# Substitutions in a minibinder against surface exclusion protein

The target is surface exclusion protein from Enterobacteriaceae.

Target sequence: MAPINTPITLAIYENQSEKKKKVQQVVQQIKESSPFAPTSDYEQLSFSKSCYFGIDIKNGTMLYVRIYPNNVMDVIGLDIHNFTRTVAEDGKLEIHTTYVSLPMIPLEISGISSRTLANTMHTMAARGYEYKERFPQMIRYRVKEWEKVAGVPVAEVF

Starting binder sequence: MIPIEDMTLEEAKAELHRAYREEDAKEILAGMLTDPRDRRNYRRSMRRIRRRIRRLKRRIRRLEQ

Co-folded model of the target and the binder:
């Protein structure tokens, strides 16, 4: 592990920490301003990729938030109708979506089994949910709000 | 496909985001590849996408001058 106090290592750590904070701020705003309420066992923040993934089993919704090296963010809502399949391996999960512009979401998974996450998602799809308001569309329609919270652009998804 | 040298600033920024998504997907999923031929193809594709990212960043810098 590189020493935390070298100038180069500290600058890299501070930059990744800043990106992680932006992701956390957007996730927190979504939790405070929508029905999205994941349990702690089903959410993960990846430090190395500044990437959040969370599952709300009760409401049948999922959230993916990722910031890239150029400070552009993906903020993606999912429900049981807009993922099609998963591919799970140790430490990795592919989520295949109906979004033309983002047909597959790749995840590094730690702490919880990627197969457990995949099984949870398919159990949710088999259970079925009746949605009054669609979470993926709500996330897409409020892009300007996420940009304001994060202070960075949020890419459109379609 | 628009050649990078013909892109506007907004087109280059959008393409850079797409390129980062592609790079991210390839890096995360490389551990699922076991066939040596697939691993060689992966390394080749990573070199290609990283070069494209560098060229897009250079184009954007020039357009923002």
């Amino acid at each position: 592990m590189a020493p935390i106090n070298t100038p180069i290592t500290l600058a890299i750590y501070e930059n990744q920490s800043e990106k992680k904070k932006k992701v956390q701020q957007v996730v927190q705003q979504i939790k405070e301003s929508s029905p999205f309420a994941p349990t702690s066992d089903y959410e993960q923040l990846s430090f190395s990729k500044s990437c959040y993934f969370g599952i709300d089993i009760k409401n049948g919704t999922m959230l993916y938030v990722r910031i890239y090296p150029n400070n552009v963010m993906d903020v993606i809502g999912l429900d049981i109708h807009n993922f099609t399949r998963t591919v799970a391996e140790d430490g990795k999960l592919e989520i295949h979506t109906t979004y033309v512009s983002l047909p597959m979401i790749p995840l590094e998974i730690s702490g919880i089994s990627s197969r457990t996450l995949a099984n949870t998602m398919h159990t949710m799809a088999a259970r079925g949910y009746e949605y009054k308001e669609r979470f993926p569309q709500m996330i897409r329609y409020r892009v300007k709000e996420w940009e304001k919270v994060a202070g960075v652009p949020v890419a459109e998804v379609f | 496909m628009i050649p990078i040298e013909d892109m506007t600033l907004e087109e280059a920024k959008a393409e850079l985001h797409r390129a980062y998504r592609e790079e991210d997907a390839k890096e995360i999923l490389a551990g699922m590849l076991t066939d040596p031929r697939d691993r060689r193809n992966y390394r080749r594709s990573m070199r290609r996408i990283r070069r494209r990212i560098r060229r897009l960043k250079r184009r954007i810098r020039r357009l923002e001058q």

All structures here are computed, so every effect on binding is a prediction rather than a measurement.

## The binder helix near target Tyr68 and Asn70

The first mutant changes binder Leu16 to Gln and Tyr20 to Asn, and ranks far worse than the parent sequence. In the parent, Leu16 touches target Asn70, while Tyr20 lies against target Tyr68, Pro69 and Asn70. With polar amides at both positions, the binder has no reliable placement.

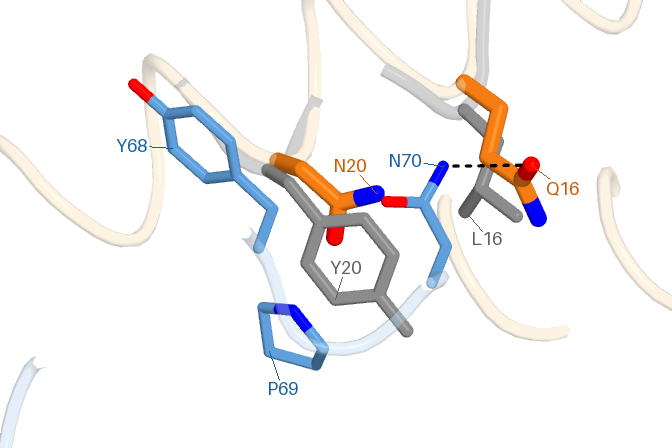
Leu16 to Gln and Tyr20 to Asn beside target Tyr68, Pro69 and Asn70, with old side chains in gray, new ones in orange and target residues in blue. The close-ups each come from a single predicted structure, whose polar contacts are dashed; some don't hold up in repeat predictions, and the text doesn't count them.

Leu16 to Ala with Tyr20 to Leu ranks worse. Leu20 still meets target Tyr68 and Asn70 but misses Pro69, and Ala16 makes no lasting contact. Farther along, binder Ile28 loses target Leu107 and binder Leu29 loses target Met104. The smaller nonpolar pair seems to hold the helix less snugly.

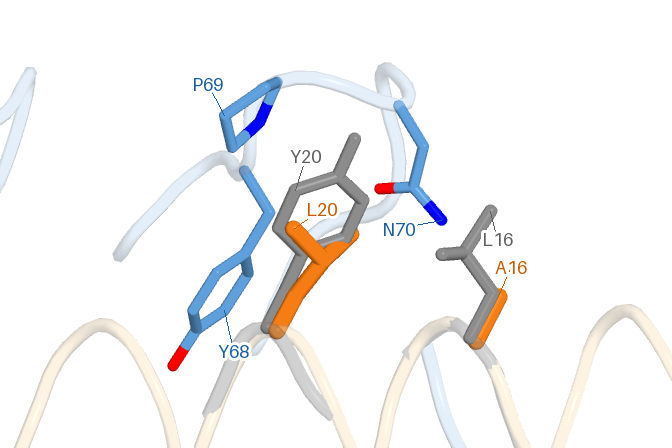
Leu16 to Ala and Tyr20 to Leu, with target Tyr68, Pro69 and Asn70.

Tyr20 to Asn alone is predicted to be very harmful. The binding position again becomes uncertain, even with Leu16 intact. A short amide probably cannot replace the broad ring that covers target Tyr68, Pro69 and Asn70.

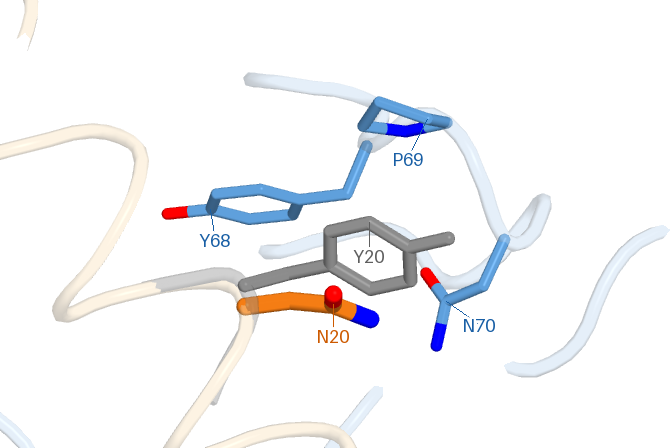
Tyr20 to Asn near target Tyr68, Pro69 and Asn70.

With binder Arg21 to Leu, the modelled interface deteriorates sharply. Arg21 forms a salt bridge with target Asp74, donates a hydrogen bond to the backbone of target Ser101, and rests against target Tyr68 and Leu102. Leucine can make neither polar interaction, which likely explains why no dependable complex emerges.

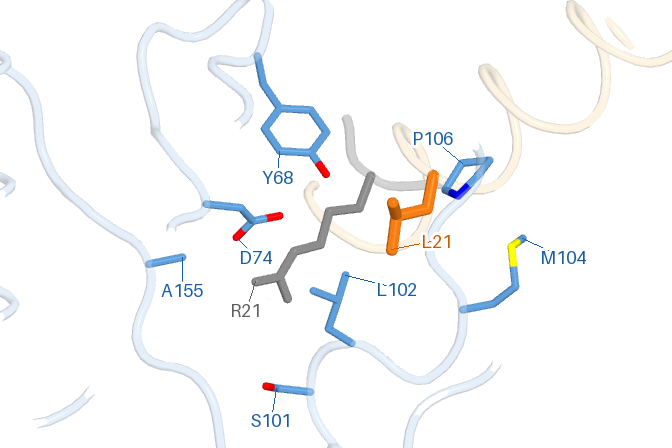
Arg21 to Leu among target Tyr68, Asp74, Ser101 and Leu102.

Arg21 to Pro together with Ala25 to Ile ranks far worse, and the binder's placement is unresolved. Proline removes the charge that pairs with target Asp74 and tends to disrupt helices. Isoleucine adds bulk where Ala25 touches target Pro106, though its own effect cannot be separated.

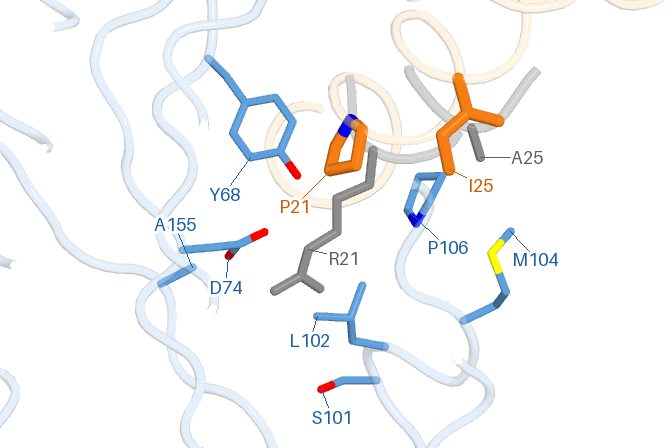
Arg21 to Pro and Ala25 to Ile, laid onto the parent's pose near target Asp74, Ser101 and Pro106.

The mutant combining Leu16 to Val and Tyr20 to Lys is predicted to bind much worse. No trustworthy arrangement remains to inspect. Valine shortens the side chain facing target Asn70, and flexible, charged lysine is presumably a poor stand-in for the ring against target Tyr68 and Pro69.

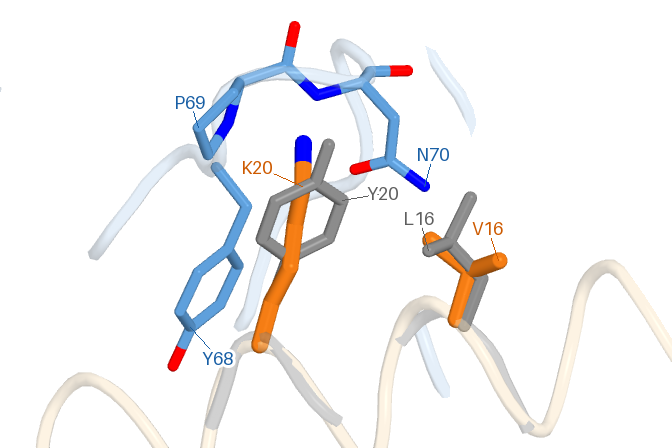
Leu16 to Val and Tyr20 to Lys, laid onto the parent's pose beside target Tyr68, Pro69 and Asn70.

Leu16 to Phe, on its own, also ranks far worse and leaves the docking uncertain. Leucine touches only target Asn70, so its contacts do not explain so large an effect. The ring may be too bulky for this position.

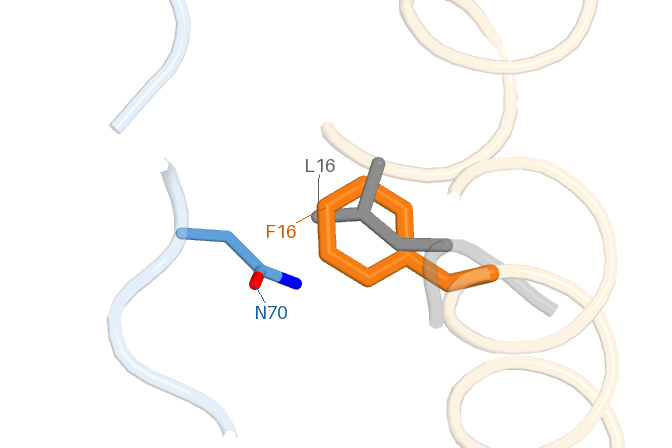
Leu16 to Phe next to target Asn70.

Changing Arg21 to Ser and Ile28 to Met is predicted to be very harmful, and the binder finds no well-defined position. Serine cannot supply the salt bridge to target Asp74, while methionine replaces a branched side chain lying on target Pro106, Leu107 and Glu108. Since removing Arg21 alone is already costly, this says little about Met28.

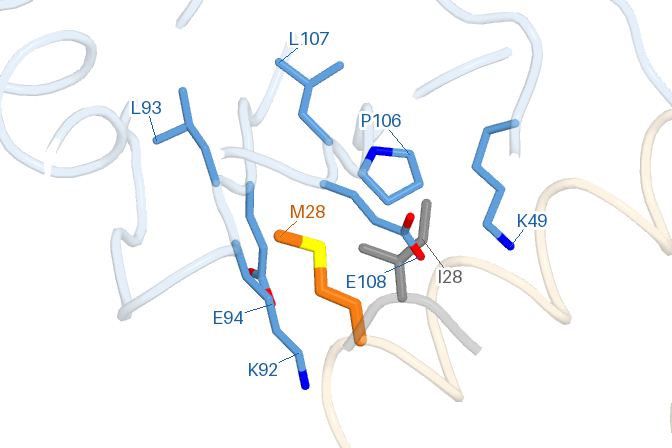
Ile28 to Met beside target Pro106, Leu107 and Glu108.

## Binder position 24 and target Arg66

Asp24 to Leu improves the modelled interface. Aspartate forms salt bridges with target Lys49 and Arg66 and touches target Tyr68. Leucine gives up those bridges and nestles against Arg66, Tyr68 and Pro106, although binder Ile28 loses target Leu107. Covering this partly nonpolar patch is apparently worth more than the charge pairs. This mutant becomes the parent sequence.

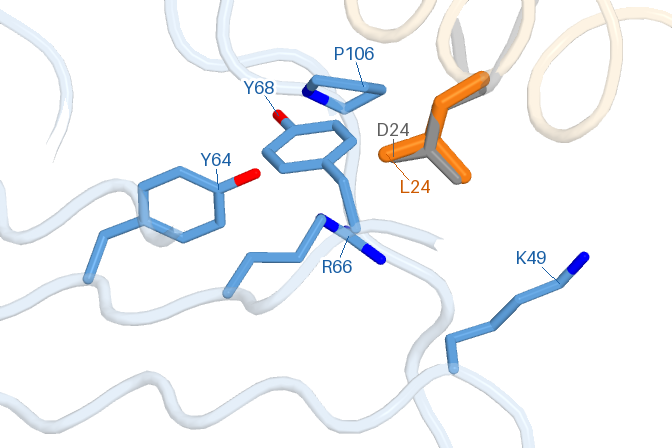
Asp24 to Leu among target Lys49, Arg66, Tyr68 and Pro106.

Leu24 to Glu ranks far worse than the new parent. Glutamate restores salt bridges to target Lys49 and Arg66 but abandons Tyr68 and Pro106. Both acidic residues thus trail leucine, suggesting that nonpolar contact matters most here despite the nearby positive charges.

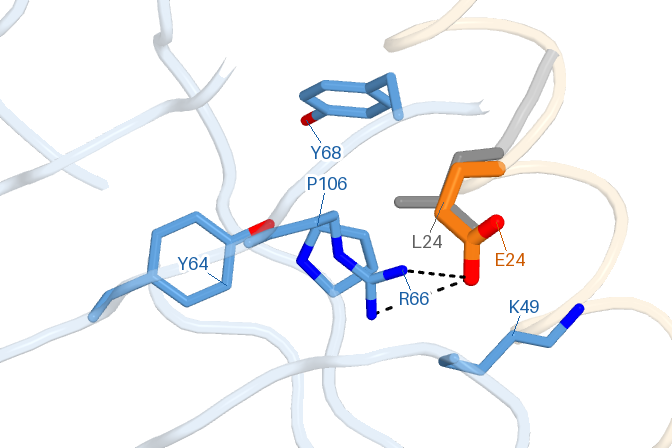
Leu24 to Glu, with target Lys49, Arg66, Tyr68 and Pro106.

## Binder side chains around target Asp74

Binder His17 to Ser is predicted to bind much worse. Histidine sits against target Tyr68, Val72 and Ala155 and hydrogen bonds to target Asp74. Serine instead bonds to target Asn70, and the binder shifts. The small hydroxyl evidently cannot match a ring that both fills the space and reaches Asp74.

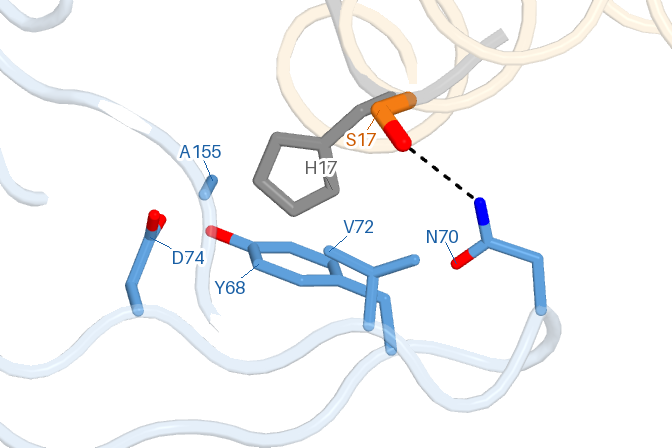
His17 to Ser among target Tyr68, Asn70, Val72, Asp74 and Ala155.

With His17 to Lys and Glu27 to Arg, the modelled interface deteriorates severely, and the complex cannot be placed reliably. Lysine could in principle pair with target Asp74 but lacks the flat shape of histidine. Arg27 puts a positive charge where glutamate bridges to target Lys49. Either substitution could be responsible.

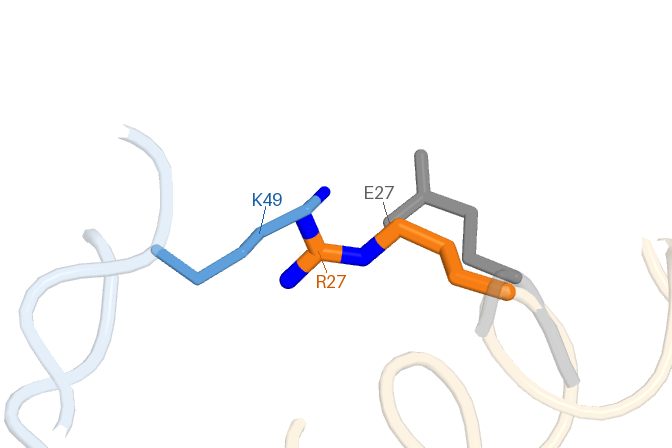
Glu27 to Arg, laid onto the parent's pose near target Lys49.

Leu16 to Lys plus Arg21 to Val ranks far worse, again without a credible docking position. In this parent, Arg21 bonds to the backbone of target Glu156 as well as Ser101, and pairs with Asp74. Valine can do none of this, while the effect of lysine facing target Asn70 remains unknown.

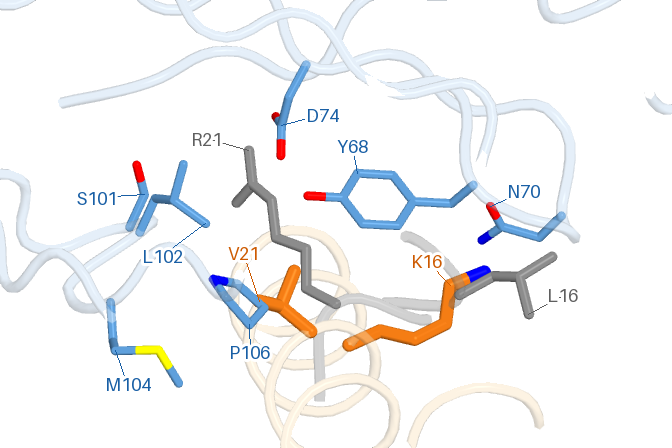
Leu16 to Lys and Arg21 to Val, with target Tyr68, Asn70, Asp74 and Ser101.

## The target strands around Pro106 and neighboring sites

Tyr20 to Glu with Ile28 to Phe ranks worse. Glu20 keeps target Pro69 and Asn70, hydrogen bonding to the latter's backbone, but loses Tyr68. Where Ile28 meets target Pro106 and Glu108, Phe28 spreads over Lys92, Leu93, Glu94, Pro106 and Leu107, and its backbone bonds to Lys92. Binder Glu27 loses its bridge to target Lys49. The missing Tyr20 ring may outweigh any gain at position 28.

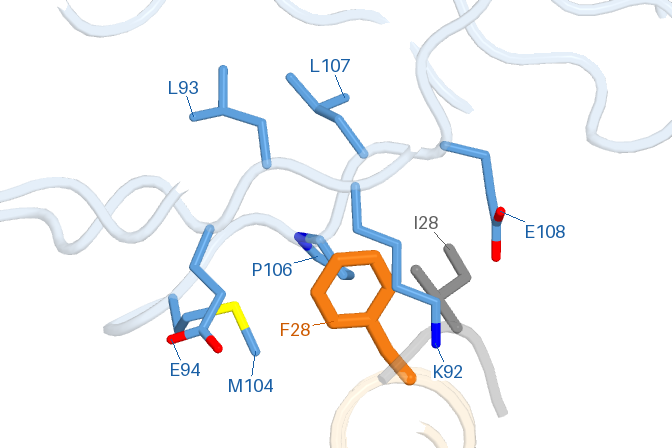
Ile28 to Phe over target Lys92, Leu93, Glu94, Pro106 and Leu107.

Asp35 to Ala is predicted to be harmless, ranking about level with the parent. Neither side chain in this binder loop engages the target consistently, and the substitution is not kept.

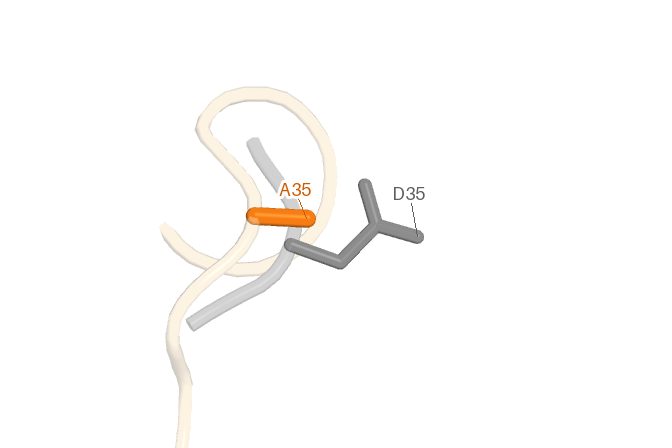
Asp35 to Ala, with no target residue close enough to be drawn.

The mutant carrying Glu27 to Tyr is predicted to bind worse. The salt bridge to target Lys49 disappears, and tyrosine only grazes target Glu108. The ring seems to offer too little in exchange for the charge pair.

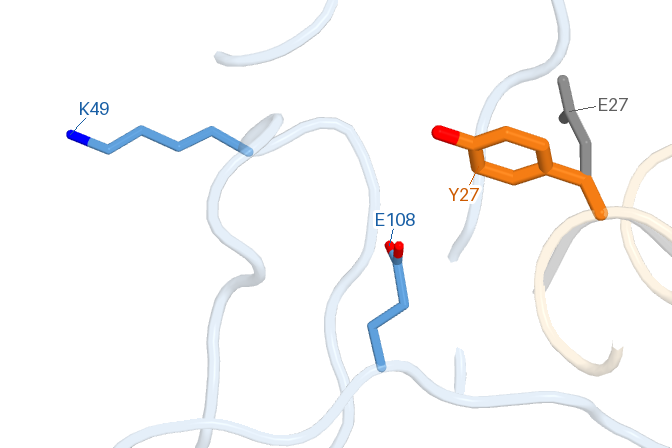
Glu27 to Tyr near target Lys49 and Glu108.

Tyr20 to Thr combined with Leu24 to Tyr ranks far worse. Thr20 retains target Tyr68 but loses Pro69 and Asn70. Tyr24 touches target Arg66, Tyr68 and Pro69, giving up leucine's contact with Pro106. A ring at position 24 apparently does not make up for the one removed at position 20.

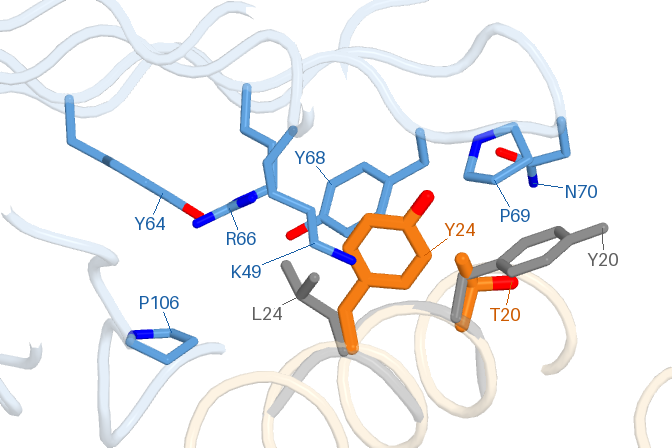
Tyr20 to Thr and Leu24 to Tyr, with target Arg66, Tyr68, Pro69, Asn70 and Pro106.

With Arg18 to Gln and Ile28 to Phe, the modelled interface improves. Arg18 has no persistent target contact, whereas Gln18 touches target Ser101 and hydrogen bonds to its backbone. Phe28 keeps target Pro106 and Glu108 and adds Lys92, Leu93, Glu94 and Leu107. Binder Glu27 loses its bridge to target Lys49, and binder Met32 loses target Lys92. The wider coverage and new hydrogen bond plausibly outweigh these losses, though neither substitution is tested alone. Both pass into the parent sequence.

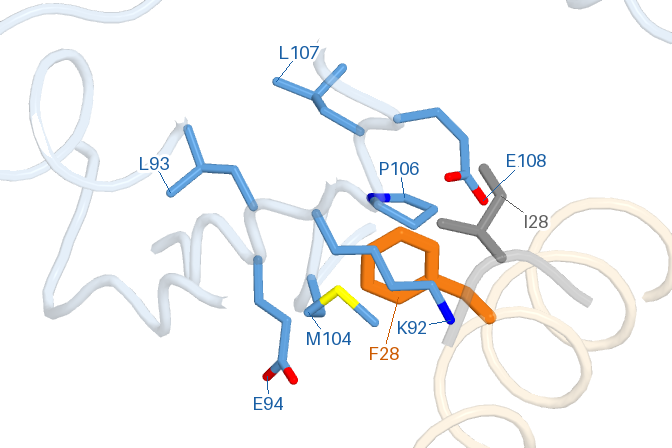
Ile28 to Phe against target Lys92, Leu93, Glu94, Pro106, Leu107 and Glu108.

Phe28 to Thr with Leu29 to Asp is predicted to be harmful. Thr28 keeps only target Pro106 and a backbone hydrogen bond to target Lys92. Leu29 rests on target Glu94 and Met104, whereas Asp29 brings a like charge close to Glu94. Binder Leu24 also loses target Tyr68. Reduced coverage and repulsion probably both contribute.

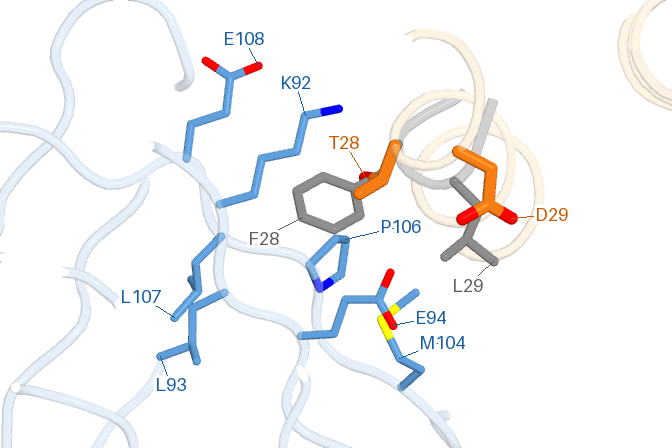
Phe28 to Thr and Leu29 to Asp, with target Lys92, Glu94, Met104 and Pro106.

## The interface as a whole

The best design carries Arg18 to Gln, Asp24 to Leu and Ile28 to Phe. It ranks far better than the starting binder, and its interface is predicted with confidence.

Final binder sequence: MIPIEDMTLEEAKAELHQAYREELAKEFLAGMLTDPRDRRNYRRSMRRIRRRIRRLKRRIRRLEQ

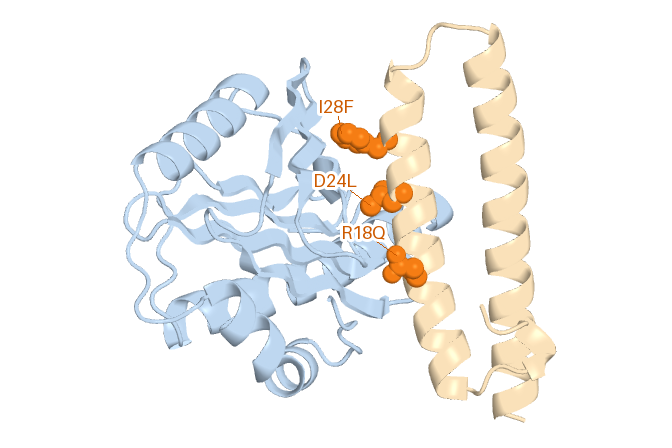
The final complex, with the target in pale blue, the binder in pale orange and side chains that differ from the start as orange spheres.

The predictions favor one helix face with polar anchors followed by a nonpolar stretch. Binder His17 and Arg21 both engage target Asp74, with arginine also bonding to the target backbone at Ser101 and Glu156, and Tyr20 covers target Tyr68, Pro69 and Asn70. Every mutant replacing His17, Tyr20 or Arg21 ranks worse, and a single substitution at each is enough for a large decline.

Position 24 favors leucine over an acidic side chain against target Arg66, Tyr68 and Pro106. A broad aromatic residue at position 28 appears to suit the target strands bearing Lys92 to Glu94 and Pro106 to Glu108, although its predicted benefit is seen only alongside Gln18, which bonds to target Ser101. Nonpolar Leu29 and Met32 complete the face, meeting target Glu94 along with Met104 and Glu89, respectively.

The models argue against Phe at position 16, Tyr at position 27 and, more tentatively, an acidic residue at position 29 beside target Glu94. They favor keeping the anchors at target Asp74 and Tyr68, and covering the surface around Pro106 even at the cost of salt bridges to target Lys49 and Arg66.